# A helical minibinder against a response regulator receiver

## The starting design

The starting design was a 91-residue minibinder that laid two helices against the receiver component of a two-component response regulator from *Pedobacter* sp. BAL39. Nothing was measured experimentally, and all structures and binding effects were computational predictions.

Target sequence: MMEKVIQILLIEDDLINRFIFRKIAAQINIPTHIVECYNGQSAMDYLNSCKDVQEKIPDILFVDLNMPLMNGWEFIAELPKLGISKPILQYILTSSISPDDMDRYDSIIPKLEEYLVKPISKQKLASIIDLVNFSL

Starting binder sequence: QFTEEERELMRMIDEAMEELERVKDKLQKIFEKKKALKKKIKKGDGDDDIREELKEYDKVLKKLEKKFKKIMKKLKHLLHSLLKMIEKRNQ

Here is the predicted structure of the unmutated complex.
């Protein structure tokens, strides 16, 4: 293949936050495909539906903590149970700056890649995409 | 093609995002310093000076949280305004 399309799963219920993410991603000159899920349950349903199709499994996942139905913490706890063998770089991307959330992130096992406060910067997103793109 | 009004909103959005990034950098630095102090207290190395330092960091965090929320609210209003202008122009 001449060029890999980086698969991103964004789990975010807020339309404006999803638009901001897409605006930033569009400024990066590496092709991405962004699947947007609006809560943890719909994200679990999506991942379960595509877990046997390697090209649909995300390379990178961003999860908000504060979501309806299945919140981000519940999603993080449930994801390993799907048994997806492809490695997924997992990031918290949230507006929460509460000490409780940050303390919980510090204690979680296994560790997610990073706790990121919305909105993600172009530089940070580019560096995350570069980790996947250049590791091949 | 963006209008001049749309370009001005885009500049204001970029400025708000830069200000948010500066606040986020300060929050991260304070969080790491608090984390190190909390480890000292957990090991039994804590004293009154360390506990007082944590209280001062908490005061700074409250101020930064208020600033962060204010800038985020401004950013969301600017983006909503931009999206409405683009939608109206495309009708």
């Amino acid at each position: 293949m001449m060029e890999k399309v980086i698969q991103i799963l964004l789990i975010e219920d807020d339309l404006i936050n999803r638009f901001i993410f897409r605006k930033i991603a569009a400024q990066i000159n590496i092709p991405t495909h962004i699947v947007e899920c609006y809560n943890g349950q719909s994200a679990m349903d999506y991942l379960n539906s595509c877990k046997d199709v390697q090209e649909k499994i995300p390379d990178i996942l961003f999860v908000d903590l504060n979501m309806p139905l299945m919140n981000g913490w519940e999603f993080i706890a449930e994801l390993p149970k799907l048994g997806i063998s492809k490695p997924i770089l997992q990031y918290i991307l949230t507006s929460s700056i509460s000490p409780d959330d940050m303390d919980r992130y510090d204690s979680i096992i296994p560790k997610l890649e990073e706790y990121l406060v919305k909105p993600i910067s172009k530089q940070k997103l580019a560096s995350i995409i570069d980790l996947v793109n250049f590791s091949l | 093609q963006f209008t001049e009004e749309e370009r001005e909103l885009m500049r204001m959005i970029d400025e708000a995002m830069e200000e948010l990034e500066r606040v986020k950098d300060k929050l991260q630095k304070i969080f790491e310093k608090k984390k190190a102090l909390k480890k000292k207290i957990k090991k039994g190395d804590g004293d009154d000076d360390i506990r007082e330092e944590l209280k001062e960091y908490d005061k700074v965090l409250k101020k930064l949280e208020k600033k962060f929320k204010k800038i985020m609210k401004k950013l969301k209003h600017l983006l909503h305004s931009l999206l409405k202008m683009i939608e109206k122009r495309n009708q």

Binder helix 1 ran from the target's Lys23 and Ile24, past Pro119 and Val117, to Ile97, Met102, Asp103 and Asp106. Helix 2 lay alongside it, reaching from target Ile97 to a hydrophobic patch formed by Ile16, Phe19 and Ile20. Each trial mutated the best design so far, called the parent.

## Contacts along both helices

In trial 1, introducing F31T was predicted to impair binding. Binder Phe31 had rested against target Met102, and with threonine there the complex could not be modelled reliably. A small polar side chain probably could not replace the ring's broad nonpolar surface.

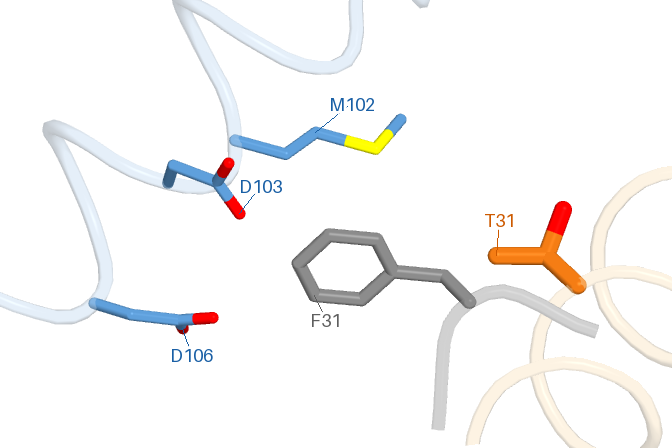
F31T near target Met102, Asp103 and Asp106, with the old side chain gray, the new one orange and target residues blue. Each close-up shows one of several predicted models, with close polar atoms joined by dashes; the text counts only contacts that most of the models share.

In trial 2, the F68M/K76L variant was predicted to recognize the target less well than the parent. Binder Phe68 had touched target Val117, while Lys76 had lain against target Ile16 and paired with target Asp14. A ring and a charge were removed together, and no dependable pose remained to show which mattered.

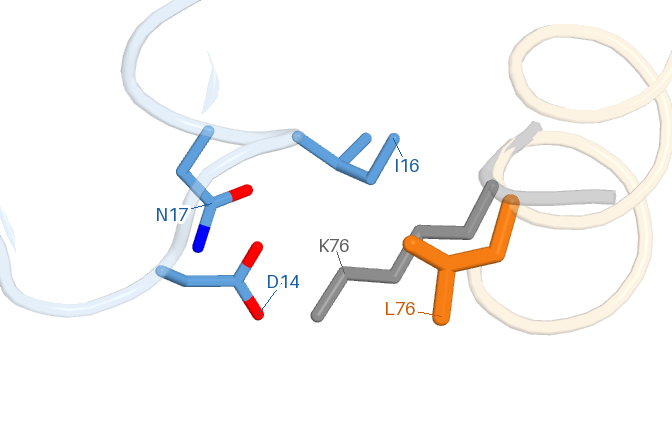
K76L laid onto the parent's pose, with target Asp14, Ile16 and Asn17.

Compared with the parent, the binder carrying K35L/E65L in trial 3 lost predicted affinity. Binder Lys35 had formed a salt bridge with target Asp106, which leucine cannot do, and Glu65 had leaned on target Ile97. The variant's placement was uncertain.

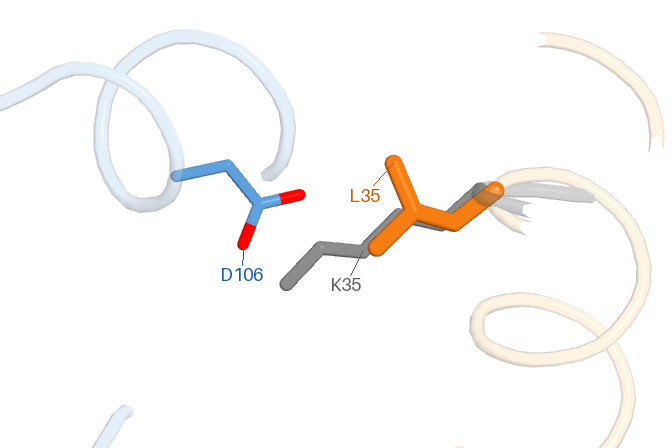
K35L laid onto the parent's pose, beside target Asp106.

Trial 4 assessed F31L/E65I/F68N, whose modelled binding was weaker than the parent's. No clear binding mode emerged. Losing the binder's aromatic rings beside target Met102 and Val117 may have contributed, although position 65 changed too.

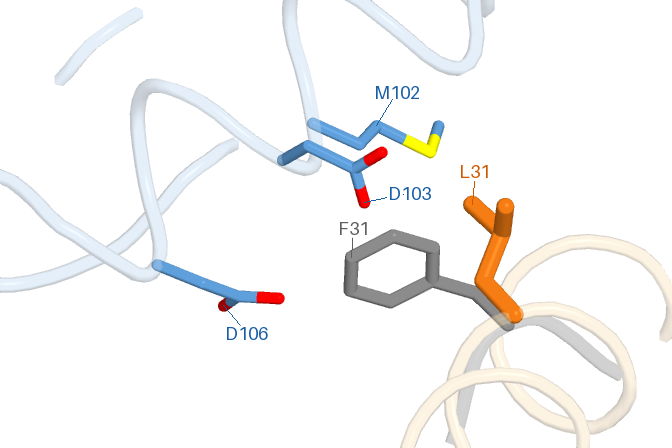
F31L laid onto the parent's pose, with target Met102, Asp103 and Asp106.

Variant F31V/E65W/L79W, in trial 5, was predicted to lower affinity and could not be placed with confidence. Binder Leu79 had nestled among target Ile16, Phe19 and Ile20, where tryptophan may have been too bulky, but Phe31 and Glu65 were also replaced.

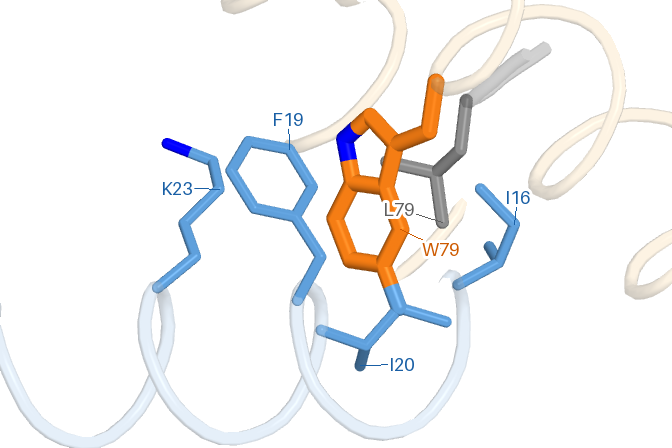
L79W with target Ile16, Phe19, Ile20 and Lys23.

When M17Y/L20W/L83I was introduced in trial 6, predicted binding suffered. Binder Met17 and Leu20 had shared target Pro119, and Leu83 had met target Phe19. Large rings might have crowded the proline, though the model was too uncertain to tell.

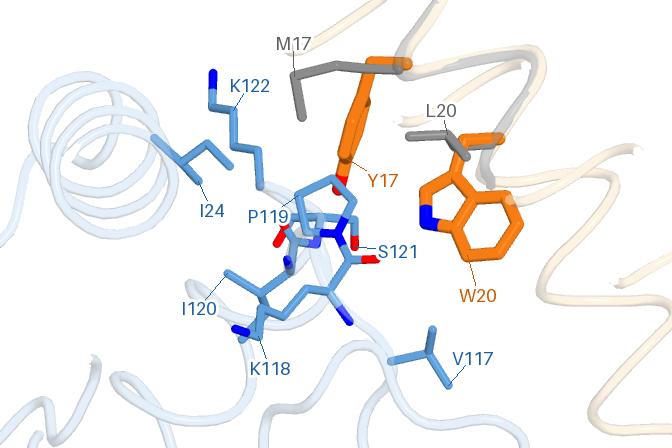
M17Y and L20W laid onto the parent's pose, with target Ile24 and Val117 through Lys122.

In trial 7, predicted recognition by E21D/K76Q/L83A was poorer than by the parent, and the pose was unresolved. The mutations shortened a binder acid that had grazed target Ser121, removed the charge facing target Asp14 and trimmed the leucine beside target Phe19. Their effects could not be separated.

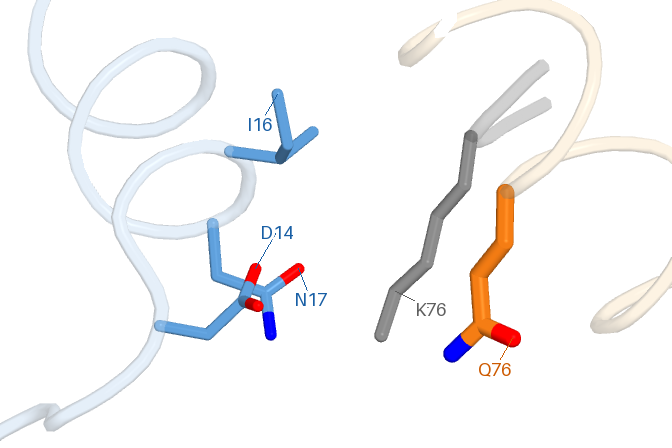
K76Q with target Asp14, Ile16 and Asn17.

Relative to the parent, K38V in trial 8 showed a loss of computed affinity. Binder Lys38 had formed a salt bridge with target Asp103, and the variant found no reliable pose. This single mutation suggested that a long, positive side chain was useful here.

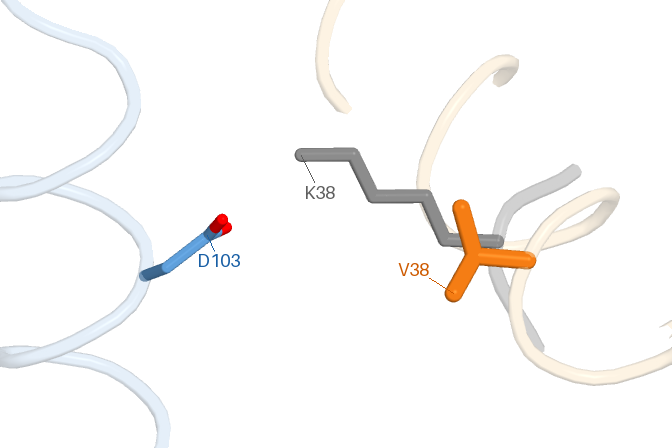
K38V beside target Asp103.

## The Ile97 to Met102 segment

Trial 9 assessed L27H, and its predicted binding was stronger than the parent's. Binder Leu27 had offered only nonpolar contact with target Ile97. Histidine kept that contact, reached target Met102 and hydrogen-bonded to the Ile97 backbone, probably suiting a loop whose main chain was accessible. Binder Phe31 also gained target Pro99 and Asp103, and Phe68 gained Ile97. L27H was carried forward.

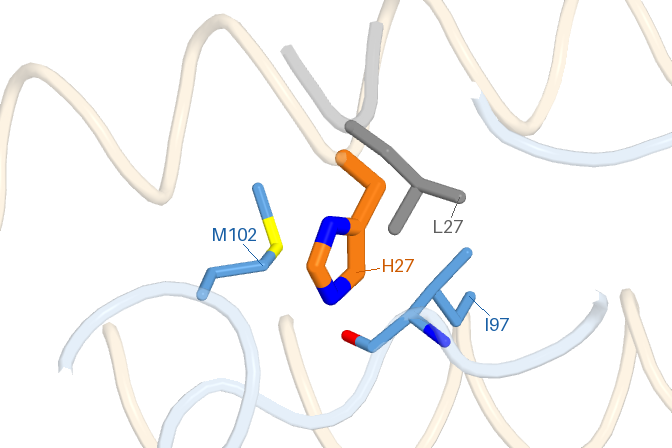
L27H with target Ile97 and Met102.

Variant F31K/L61I/N90L, in trial 10, was predicted to lower affinity sharply and yielded no trustworthy pose. Binder Leu61 had only brushed target Pro99, and Asn90 had no consistent partner. Replacing Phe31, which spanned target Pro99, Met102 and Asp103, was therefore the likeliest cause, though it was not isolated.

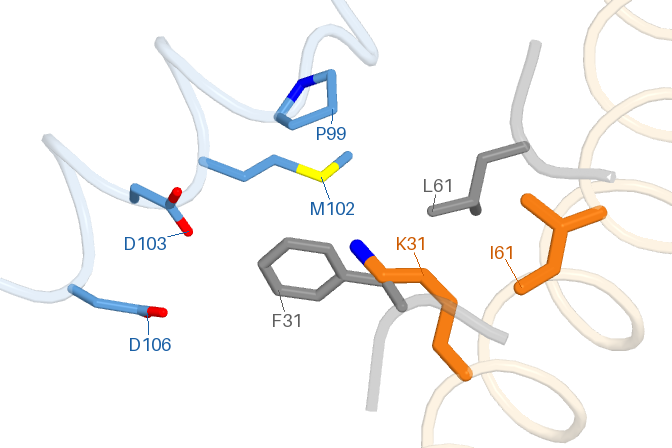
F31K and L61I with target Pro99, Met102, Asp103 and Asp106.

## Around Ile20, Lys23 and Pro119

With M17L/E32K/L79I introduced in trial 11, predicted binding improved greatly. Binder residue 17 shifted from target Pro119 to Lys23, whose long aliphatic stem can accommodate leucine. Ile79 kept the same hydrophobic partners as Leu79, and residue 32 made no lasting target contact in either form. Binder Ile13 gained target Lys23 and Glu21 settled against target Ser121, while Lys76 lost its salt bridge. A closer nonpolar fit was plausible, but no single mutation could be credited. All three were carried forward.

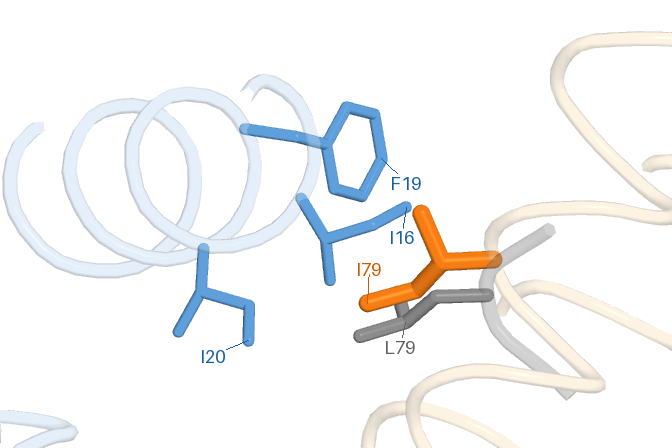
L79I with target Ile16, Phe19 and Ile20.

In trial 12, the F68L/L75M variant was predicted to recognize the target far less well than the parent. Binder Phe68 had bridged target Ile97 and Val117, whereas leucine reached only Ile97. Met75 touched target Pro119 instead of Ile20, and binder His27 lost its packing against Ile97. Preserving hydrophobicity without preserving shape was apparently insufficient.

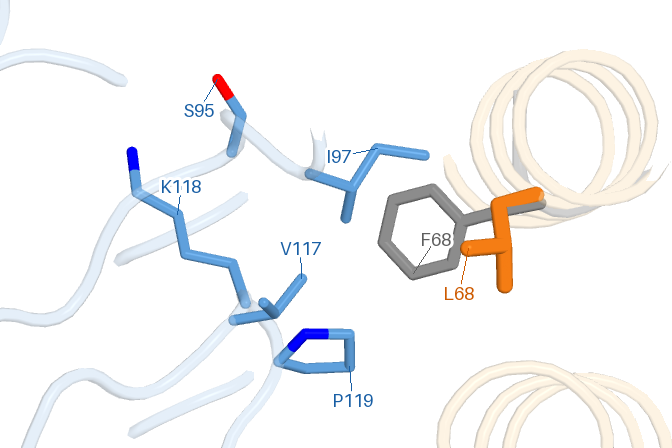
F68L with target Ser95, Ile97, Val117, Lys118 and Pro119.

Against the parent, the binder carrying M10K/I79L/H80V in trial 13 showed a large loss of predicted affinity. Lys10 gave up methionine's faint contact with target Lys23, possibly adding charge repulsion. Leu79 kept the same partners and Val80 engaged target Ile16 more fully than histidine had. Binder Leu17 gained target Pro119, while Leu83 lost target Leu15. These modest shifts did not explain the size of the drop.

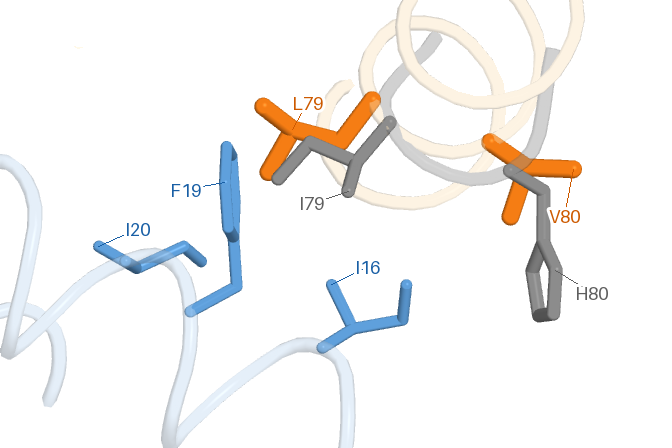
I79L and H80V with target Ile16, Phe19 and Ile20.

Trial 14 assessed L17E, whose modelled binding was much weaker than the parent's. Glutamate replaced leucine's packing against target Lys23 with a salt bridge, and binder Lys76 paired with target Asp14 again. However, binder Ile13, Glu21 and Leu83 lost their contacts with target Lys23, Ser121 and Leu15, respectively. The new ion pair probably could not repay the cost of placing a charge in largely nonpolar surroundings.

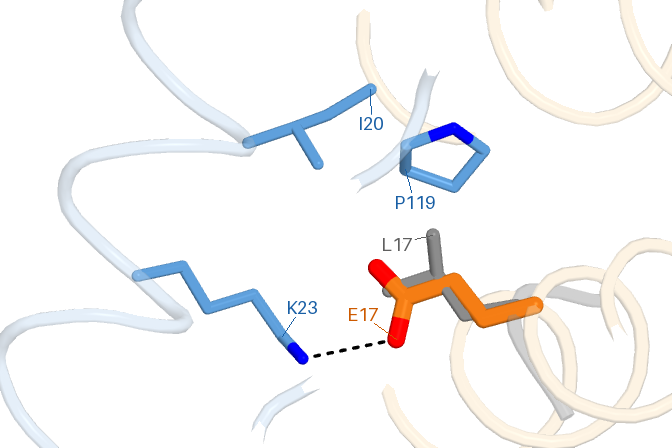
L17E with target Ile20, Lys23 and Pro119.

## Helix 1 beside Met102 and Ser121

Variant Q28N, in trial 15, was predicted to leave affinity about unchanged. Binder Gln28 had no regular target partner, and the shorter asparagine only skimmed target Met102, consistent with a peripheral position. The parent was retained.

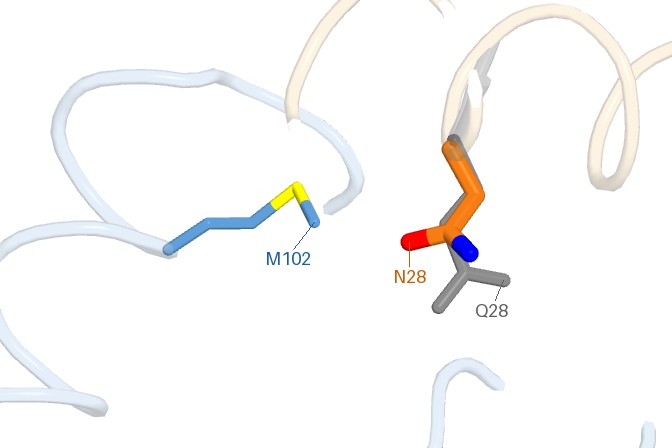
Q28N beside target Met102.

When E21D/Q28N was introduced in trial 16, predicted binding improved. Binder Asp21 stayed against target Ser121, and Asn28 again made only glancing contact with target Met102. Binder Asp14 gained a hydrogen bond to target Gln27, while Leu17 and Met72 gained target Pro119. Because Q28N alone had been neutral, the gain pointed to E21D, at least alongside Asn28. The shorter acid may have let the helices sit closer to the target, although it had not rescued the trial 7 variant. Both mutations were kept.

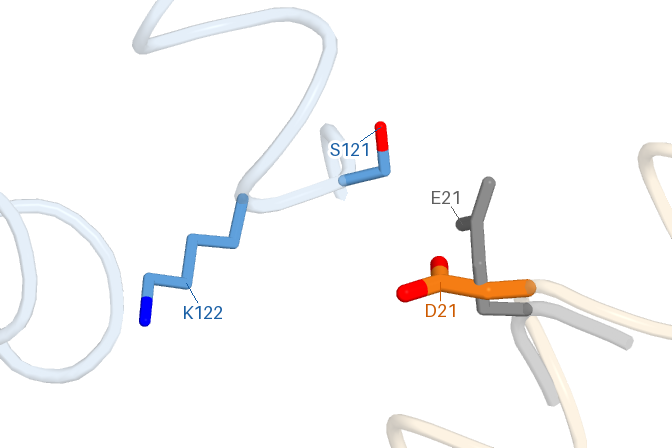
E21D with target Ser121 and Lys122.

## The interface as a whole

The best design carried M17L, E21D, L27H, Q28N, E32K and L79I. Its interface was modelled with confidence, and its predicted binding was far better than that of the starting design.

Final binder sequence: QFTEEERELMRMIDEALEELDRVKDKHNKIFKKKKALKKKIKKGDGDDDIREELKEYDKVLKKLEKKFKKIMKKLKHLIHSLLKMIEKRNQ

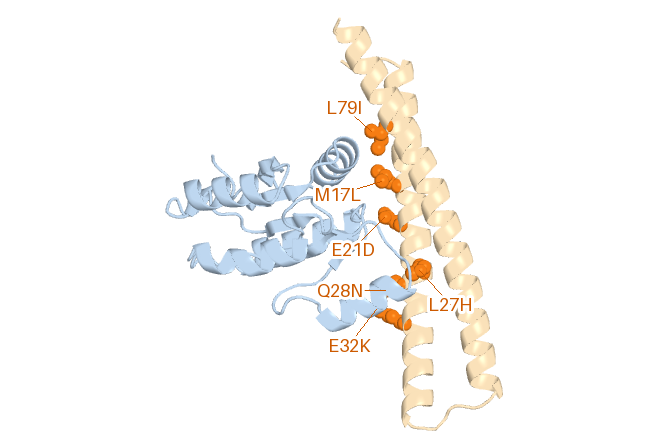
The final complex, with the target pale blue, the binder pale orange and side chains that differ from the start as orange spheres.

The predictions favored well-fitted nonpolar side chains along both binder helices: Leu17 and Leu20 at target Pro119, and Leu75, Ile79 and Leu83 on the patch around target Phe19 and Ile20. Aromatic rings were preferred at binder position 31, against target Pro99 and Met102, and at 68, between target Ile97 and Val117, although only position 31 was changed alone.

Favored polar contacts included hydrogen bonds from binder His27 and Lys24 to the target backbone, and salt bridges from binder Lys35, Lys38 and Asp14 to target Asp106, Asp103 and Lys23, respectively. A short acid suited binder position 21, whereas the Lys76 salt bridge appeared dispensable.

The predictions argued against replacing Phe31, removing the charge at 38 or putting an acid at 17, even one that formed a salt bridge. Evidence from combined mutations also discouraged shrinking Phe68 or adding bulky rings at 17, 20 and 79.